Designing a minibinder against a Corallococcus cation transporter

The starting design is a 74-residue minibinder of three helices, modelled against a cation transporter from Corallococcus, possibly just one domain of it.

Target: MMLPHLEVIHGTVEGIDPGVSNTPTIQLAPREGATLAVTATAEQVEQAAHLREVSAMVVMGPTPRLVWIREQGADVPVPSAEERDAHALRKWSELLRRLAQ

Starting design: MDEEEMLYAIFDLWPLMIALLERLEKKGNKERASKIFDEFIDYLYAFAKGEITIEELEEEVKEIIEEALEEEEQ

Here is the predicted structure of the unmutated complex.
């Protein structure tokens, strides 16, 4: 089974669906790649309705889910997966070891 | 808190949560894994809004993990 992963998307909000009878969604258009539908809370959709150029953290998977969205500021470097894993291992090695057993 | 600090805080916790979810799913506890994942995302959003601190976020994640491991021992 493919595991979810986090991505930071820089792009634009091209649409919203407040989801009266379904899960609310936001249509995000990355700077490169296809537009994707990201599920969100009603509160997050209301926030996105006032944004154009955005930075968003998304849990990628079969049903992408928004963690947060903000108006695009300065481009913040996103660490590589290798850098992220190394930092997490150094900080959380004891818990990671217990979880692997 | 600036965006870079927030990103690193979240990225540090992600491998812990993924490892817990994999463990729970291997043991057949898919419903508990789903509930924990939803709770984790709610905490991440609260953290991103500034409603909880990084210390509070990390402590909640540690408690979720410790509780799950203790349940397995019984």
């Amino acid at each position: 089974m493919m595991l979810p992963h986090l991505e930071v998307i820089h792009g634009t909000v091209e649409g919203i669906d407040p989801g009266v009878s379904n899960t609310p969604t936001i249509q995000l258009a990355p700077r490169e790649g296809a537009t994707l539908a990201v599920t969100a809370t009603a509160e997050q959709v209301e926030q996105a309705a006032h944004l154009r150029e955005v930075s968003a953290m998304v849990v990628m998977g079969p049903t992408p889910r928004l963690v947060w969205i903000r108006e695009q500021g300065a481009d913040v470097p996103v660490p590589s997966a290798e850098e992220r894993d190394a930092h997490a291992l150094r900080k959380w090695s004891e818990l990671l070891r217990r979880l692997a057993q | 808190m600036d965006e870079e600090e927030m990103l690193y805080a979240i990225f540090d916790l992600w491998p812990l949560m993924i490892a817990l979810l994999e463990r729970l799913e291997k043991k057949g506890n898919k419903e508990r894994a789903s509930k924990i994942f939803d709770e984790f995302i709610d905490y991440l959003y609260a953290f991103a809004k500034g409603e909880i601190t990084i210390e509070e976020l990390e402590e909640e994640v540690k408690e979720i993990i410790e509780e799950a491991l203790e349940e397995e021992e019984q």

Helix 1 of the binder runs along the target, touching its strands, loops and helical region. Helix 2 lies mainly against the strand around target V67 and W68, and helix 3 follows the target's helix from K91 to L99. Every structure and effect on binding here is a computed prediction rather than a measurement. Each round alters the baseline, meaning the best design so far, and is judged against it.

Round 1. The binder is altered by E4K, F11E, D12S and K62E, and its predicted grip on the target is greatly loosened. F11 lies among target L6, M57, V78, P79 and R84, whereas E11 keeps only R84, now through a salt bridge. S12 touches target A88 but gives up the hydrogen bond to H87 and the contact with K91. K4 leaves target V76, E62 loses target L95, and binder D38 loses its salt bridge to target R65. Lost nonpolar packing is a plausible cause, though no substitution is isolated.

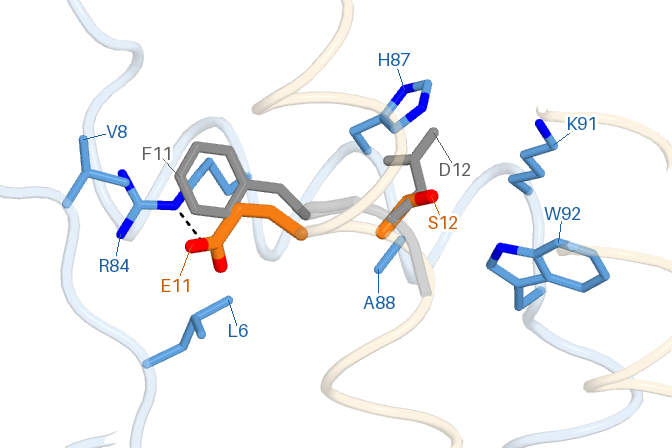
F11E and D12S near target L6, V8, R84 and H87, with old side chains gray, new ones orange and target residues blue. Each close-up shows one of several predicted models, with close polar atoms joined by dashes; the text counts only contacts that most of the models share.

Round 2. Once D12T is in the sequence, affinity is expected to be lower. Threonine still hydrogen-bonds to target H87 but no longer touches K91, and the salt bridge from binder E66 to target R98 also goes. The hydrogen bond alone seems insufficient; a negative charge may suit this spot beside a histidine and a lysine.

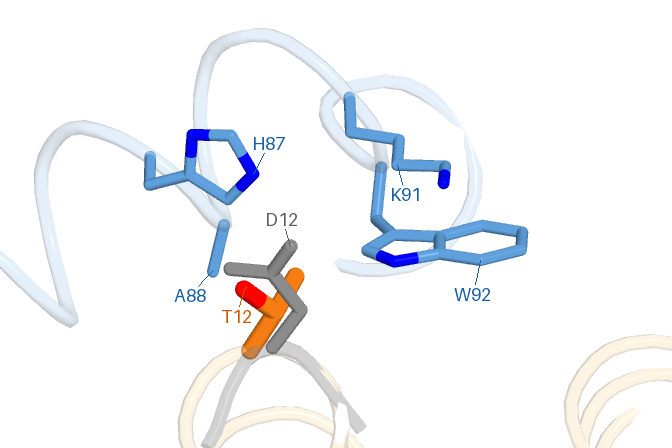
D12T with target H87, A88, K91 and W92.

Round 3. Compared with the baseline, the binder carrying E58L shows a predicted loss of affinity. E58, on helix 3, forms a salt bridge with target K91 and rests against W92, while leucine holds on to neither. Binder E3 gains a salt bridge to target R70, but the lost charge pair probably matters more.

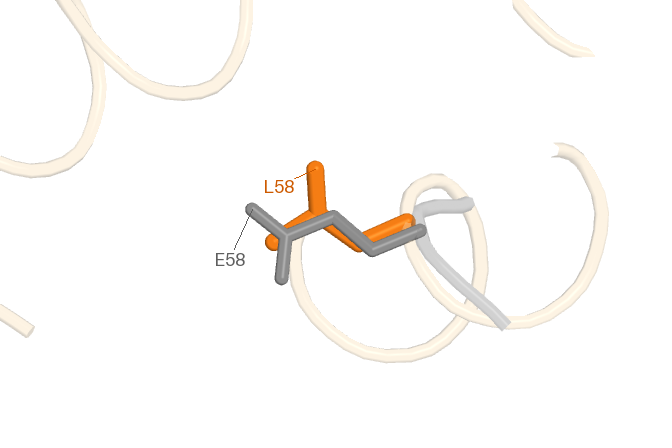
E58L, with the old binder laid onto the new pose and no target residue near enough to draw.

Round 4. The binder with P15M is a stronger predicted hit than the baseline. Proline in the middle of helix 1 touches only target A88, and the longer methionine reaches D85 as well. It also restores a backbone NH, so the gain may reflect both better filling and a more regular helix. Neighboring contacts shift, with binder E3 pairing with target R70. P15M is carried forward.

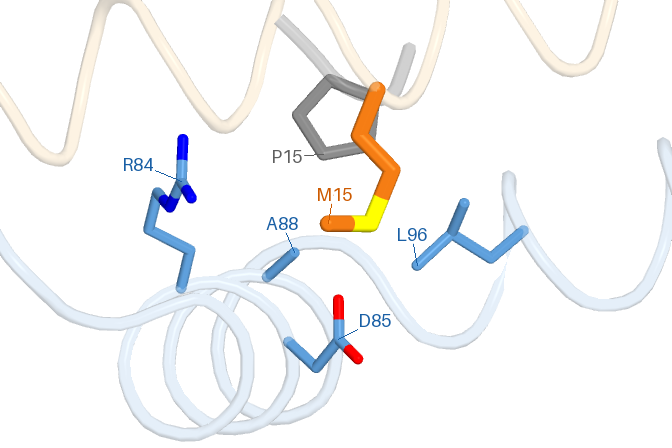
P15M with target R84, D85, A88 and L96.

Round 5. The substitution F11Q loosens the modelled grip. In the current baseline, the phenyl ring sits among target L6, V8, V78 and R84. Glutamine keeps V8 and R84 and picks up M57, but loses L6 and V78. A polar amide is probably a poor filler for this largely hydrophobic pocket.

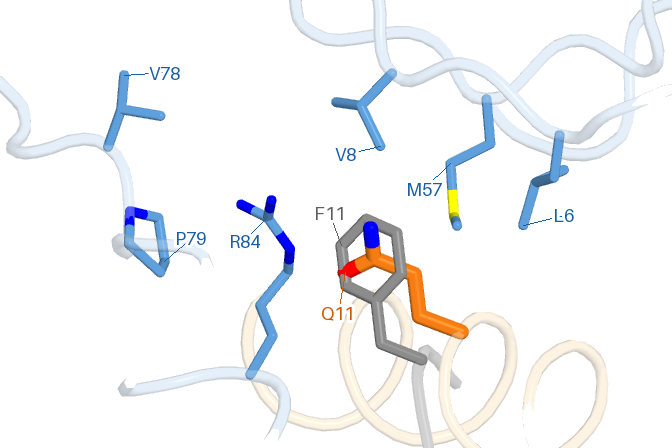
F11Q with target L6, V8, M57, V78 and R84.

Round 6. With E4K, F11W, F37V and E58D in place, predicted affinity is far lower. W11 stays in the pocket, trading target V78 for P79. V37 only grazes target P4, K4 finds no lasting partner, and D58 preserves the salt bridge to target K91. Binder D12 and Y45 lose hydrogen bonds to target W92 and R65, respectively. The indole may be too bulky or the valine too small, but this round cannot separate them.

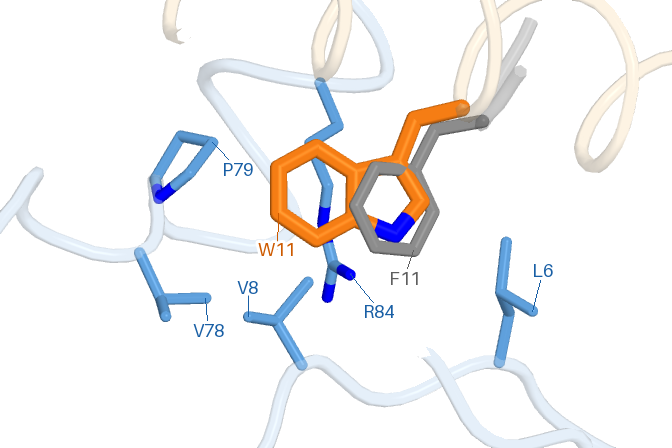
F11W with target L6, V8, V78, P79 and R84.

Round 7. Against the baseline, the binder carrying E4R, I18M, I41L and E73A shows a computed gain in affinity. E4 only brushes target V76, whereas R4 forms a salt bridge with target E83. M18 extends the contact with target L3 to P4. Position 41 stays marginal and position 73 stays off the interface. The new charge pair is an attractive explanation, although the gain belongs to the set. All four substitutions join P15M in the baseline.

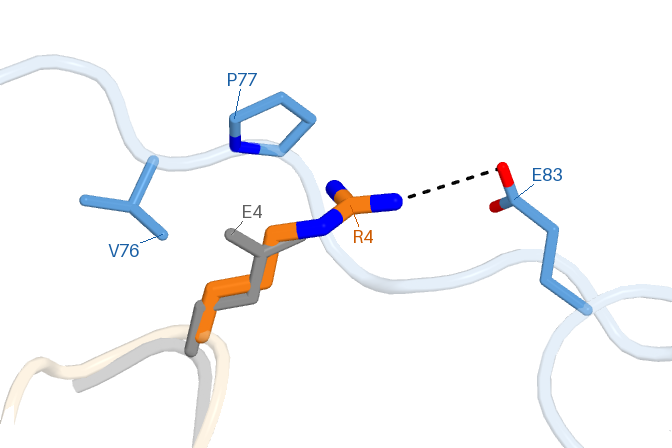
E4R with target V76, P77 and E83.

Round 8. The binder with F37W is predicted to be a much weaker hit. F37, on helix 2, rests against target P4, but tryptophan makes no persistent contact. Binder M18 also loses target P4, and binder E25 loses its packing against target M1. The larger ring seems to disturb the fit around the target's N-terminal loop.

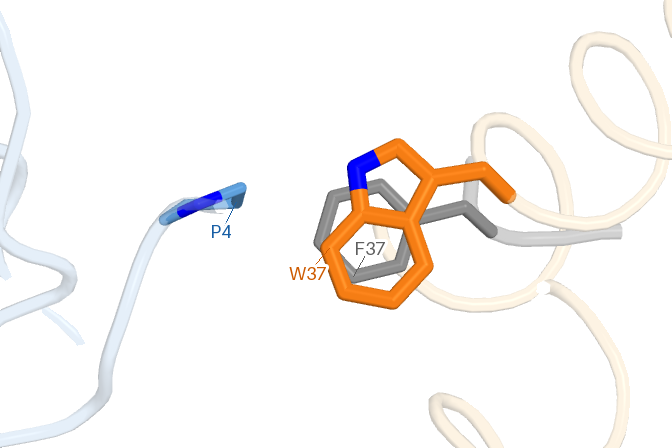
F37W beside target P4.

Round 9. The binder takes I10L, A48V, I65V and E66Q, and its predicted grip is loosened. L10 retains target M57, and V65 adds target L95 to L99. V48 keeps target V67 but loses W68, and neutral Q66 gives up the salt bridge to target R98. Either loss could contribute.

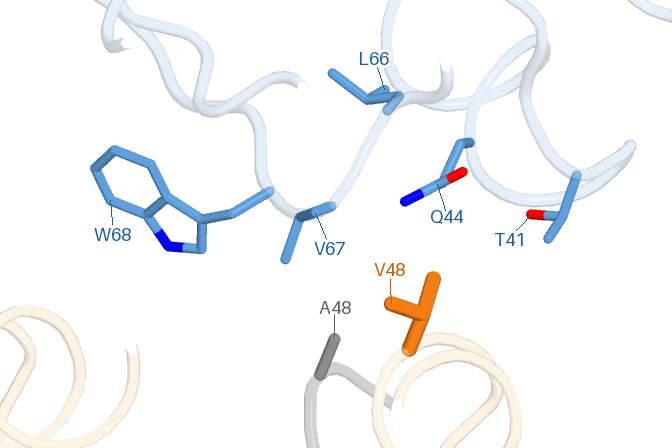
A48V with target Q44, L66, V67 and W68.

Round 10. Once E51K is introduced, affinity is expected to be about unchanged. Neither side chain at this binder loop position engages the target, which probably explains why reversing the charge matters so little. The baseline keeps E51.

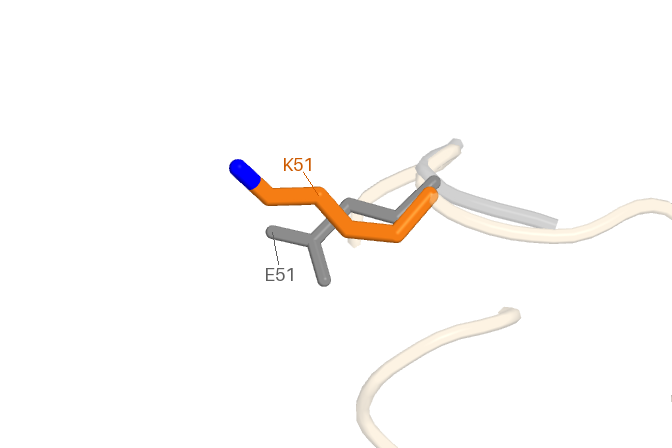
E51K, with no target residue near enough to draw.

Round 11. Relative to the baseline, the binder carrying F11E alone shows a large predicted loss of affinity. As in round 1, glutamate forms a salt bridge with target R84, and here it abandons L6, V8 and V78. The charge pair apparently cannot pay for emptying a hydrophobic pocket. The drop exceeds that with glutamine, consistent with charge being less welcome there than polarity.

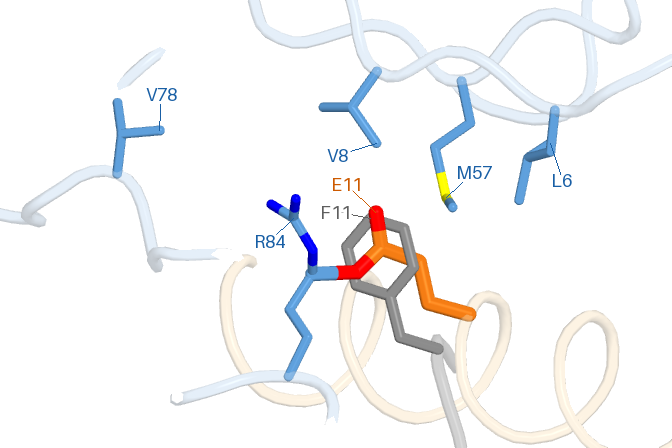
F11E with target L6, V8, V78 and R84.

Round 12. The binder with R4Y, L16Q, E58Y and L69E is a far weaker hit in the prediction. It cannot be placed reliably on the target, so its contacts are unknown. The set removes the side chains that pair with target E83 and K91. It also puts polar groups where binder L16 meets target W92 and L96, and where binder L69 meets target R98 and L99. Which change matters most is unresolved.

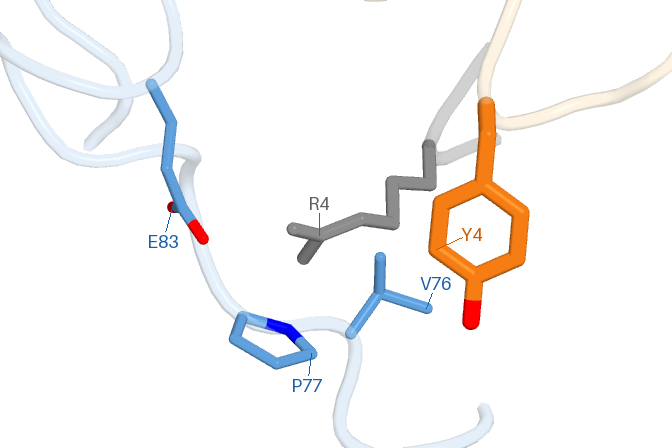
R4Y with target V76, P77 and E83, the variant laid onto the earlier design's pose.

Round 13. Introducing E25F, Y45N, A48I and E66T weakens the modelled grip. F25 touches target L3 in place of a hydrogen bond to the backbone of M1. N45 and I48 both lose target V67, although I48 keeps W68, and T66 cannot form the salt bridge to target R98. As in round 9, a branched residue at 48 and a neutral one at 66 arrive together, so their effects remain entangled.

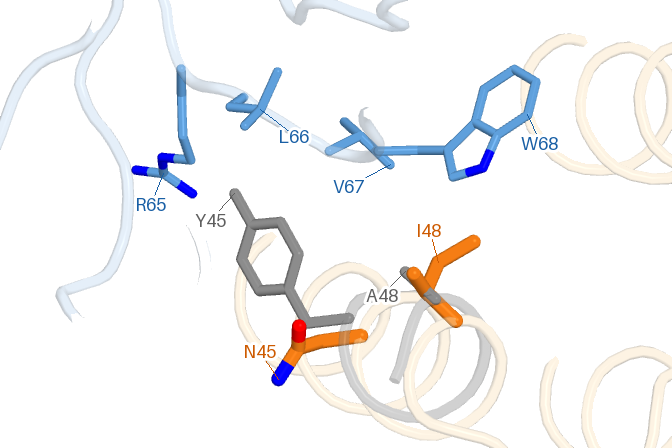
A48I and Y45N with target R65, L66, V67 and W68.

Round 14. With L16N, A19I, L20H and L21Y in the sequence, affinity is predicted to be lower. N16 still touches target W92 and L96, I19 and H20 still touch target L99, and Y21 settles against target L3. The contacts alone explain little. Possibly asparagine and histidine suit this greasy helical face less well than leucines do.

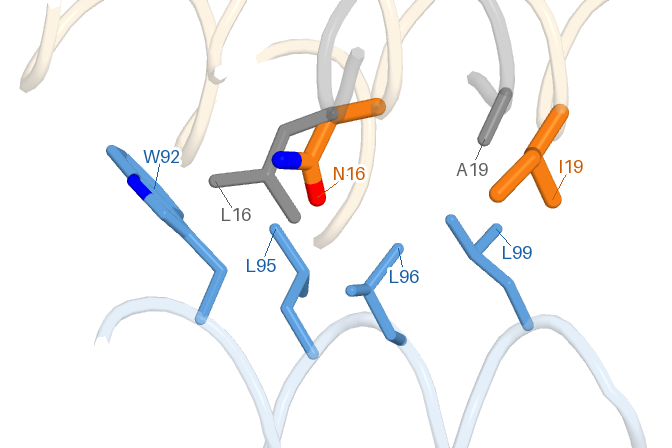
L16N and A19I with target W92, L95, L96 and L99.

Round 15. Next to the baseline, the binder carrying I65R shows essentially no change in predicted affinity. Arginine keeps target L99 and adds L95. Its aliphatic stem may stand in for isoleucine while the charged tip stays in solvent. I65 is retained.

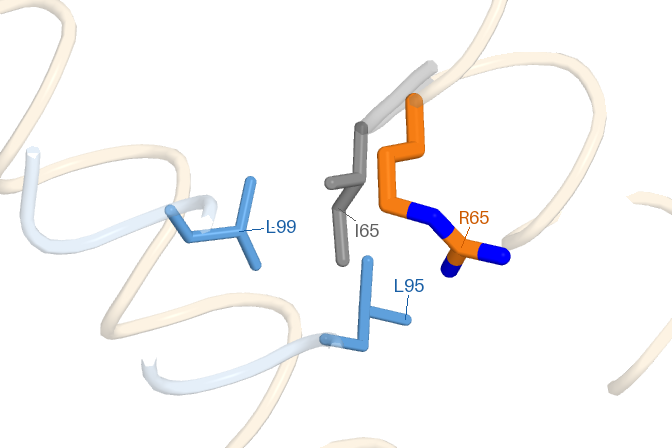
I65R with target L95 and L99.

Round 16. The binder with M6H, D12R, L44K and Y45M is a much weaker predicted hit, and no trustworthy bound arrangement emerges. In the baseline, D12 hydrogen-bonds to target H87, W92 and the backbone of A88, while M6, L44 and Y45 cover target W68 and V67. Arginine near target K91 and lysine against a valine both look unfavorable, but neither is tested alone.

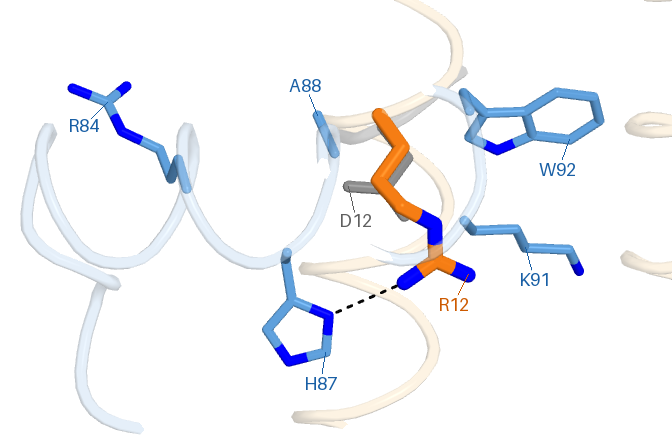
D12R with target R84, H87, A88, K91 and W92.

Round 17. The binder is altered by E22A, and its computed grip stays about as it was. Glutamate merely skims target L3 and alanine does not engage it, suggesting that this edge position contributes little. Binder M18 loses target P4 with no evident cost. The baseline keeps E22.

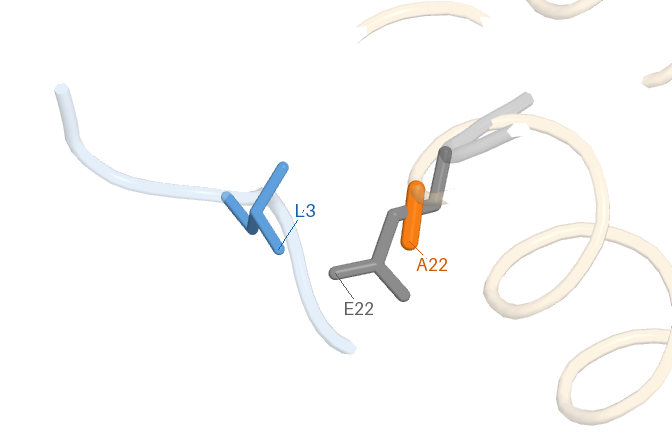
E22A beside target L3.

The best design overall is the one from round 7, carrying E4R, P15M, I18M, I41L and E73A. It is predicted to bind far better than the start, with a confidently modelled interface.

Final design: MDEREMLYAIFDLWMLMMALLERLEKKGNKERASKIFDEFLDYLYAFAKGEITIEELEEEVKEIIEEALEEEAQ

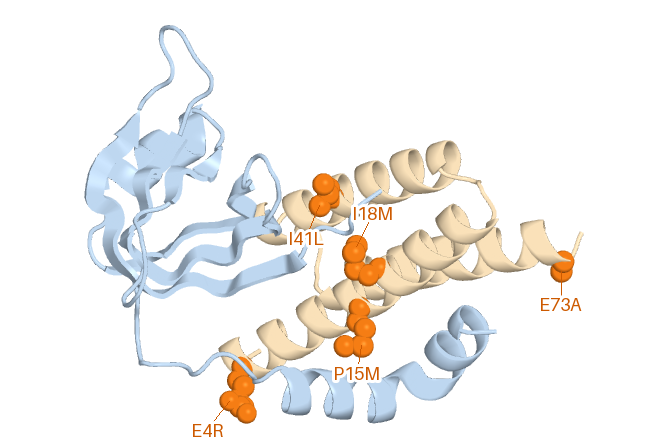
The whole final complex, with the target pale blue, the binder pale orange and side chains that differ from the start as orange spheres.

For this target, the predictions favor a hydrophobic helix 1 face with well-placed charges. Single substitutions give the firmest guidance: phenylalanine at binder position 11 for the pocket of target L6, V8 and V78; aspartate at 12 beside target H87 and W92; methionine rather than proline at 15 against target D85 and A88; phenylalanine at 37 against target P4; and an acid at 58 for target K91.

Grouped substitutions suggest, less firmly, arginine at binder position 4 for target E83, glutamate at 66 for target R98, and leucines at 16, 20 and 69 along the target's helix from W92 to L99. They also point to keeping L44, Y45 and a small residue at 48 over target V67 and W68. Binder W14 and R23 make extensive contacts but are untested, while positions 22, 51 and 65 tolerate the single substitutions tried. The predictions disfavor polar or charged residues at 11, tryptophan at 37, and removal of the acids at 12 and 58.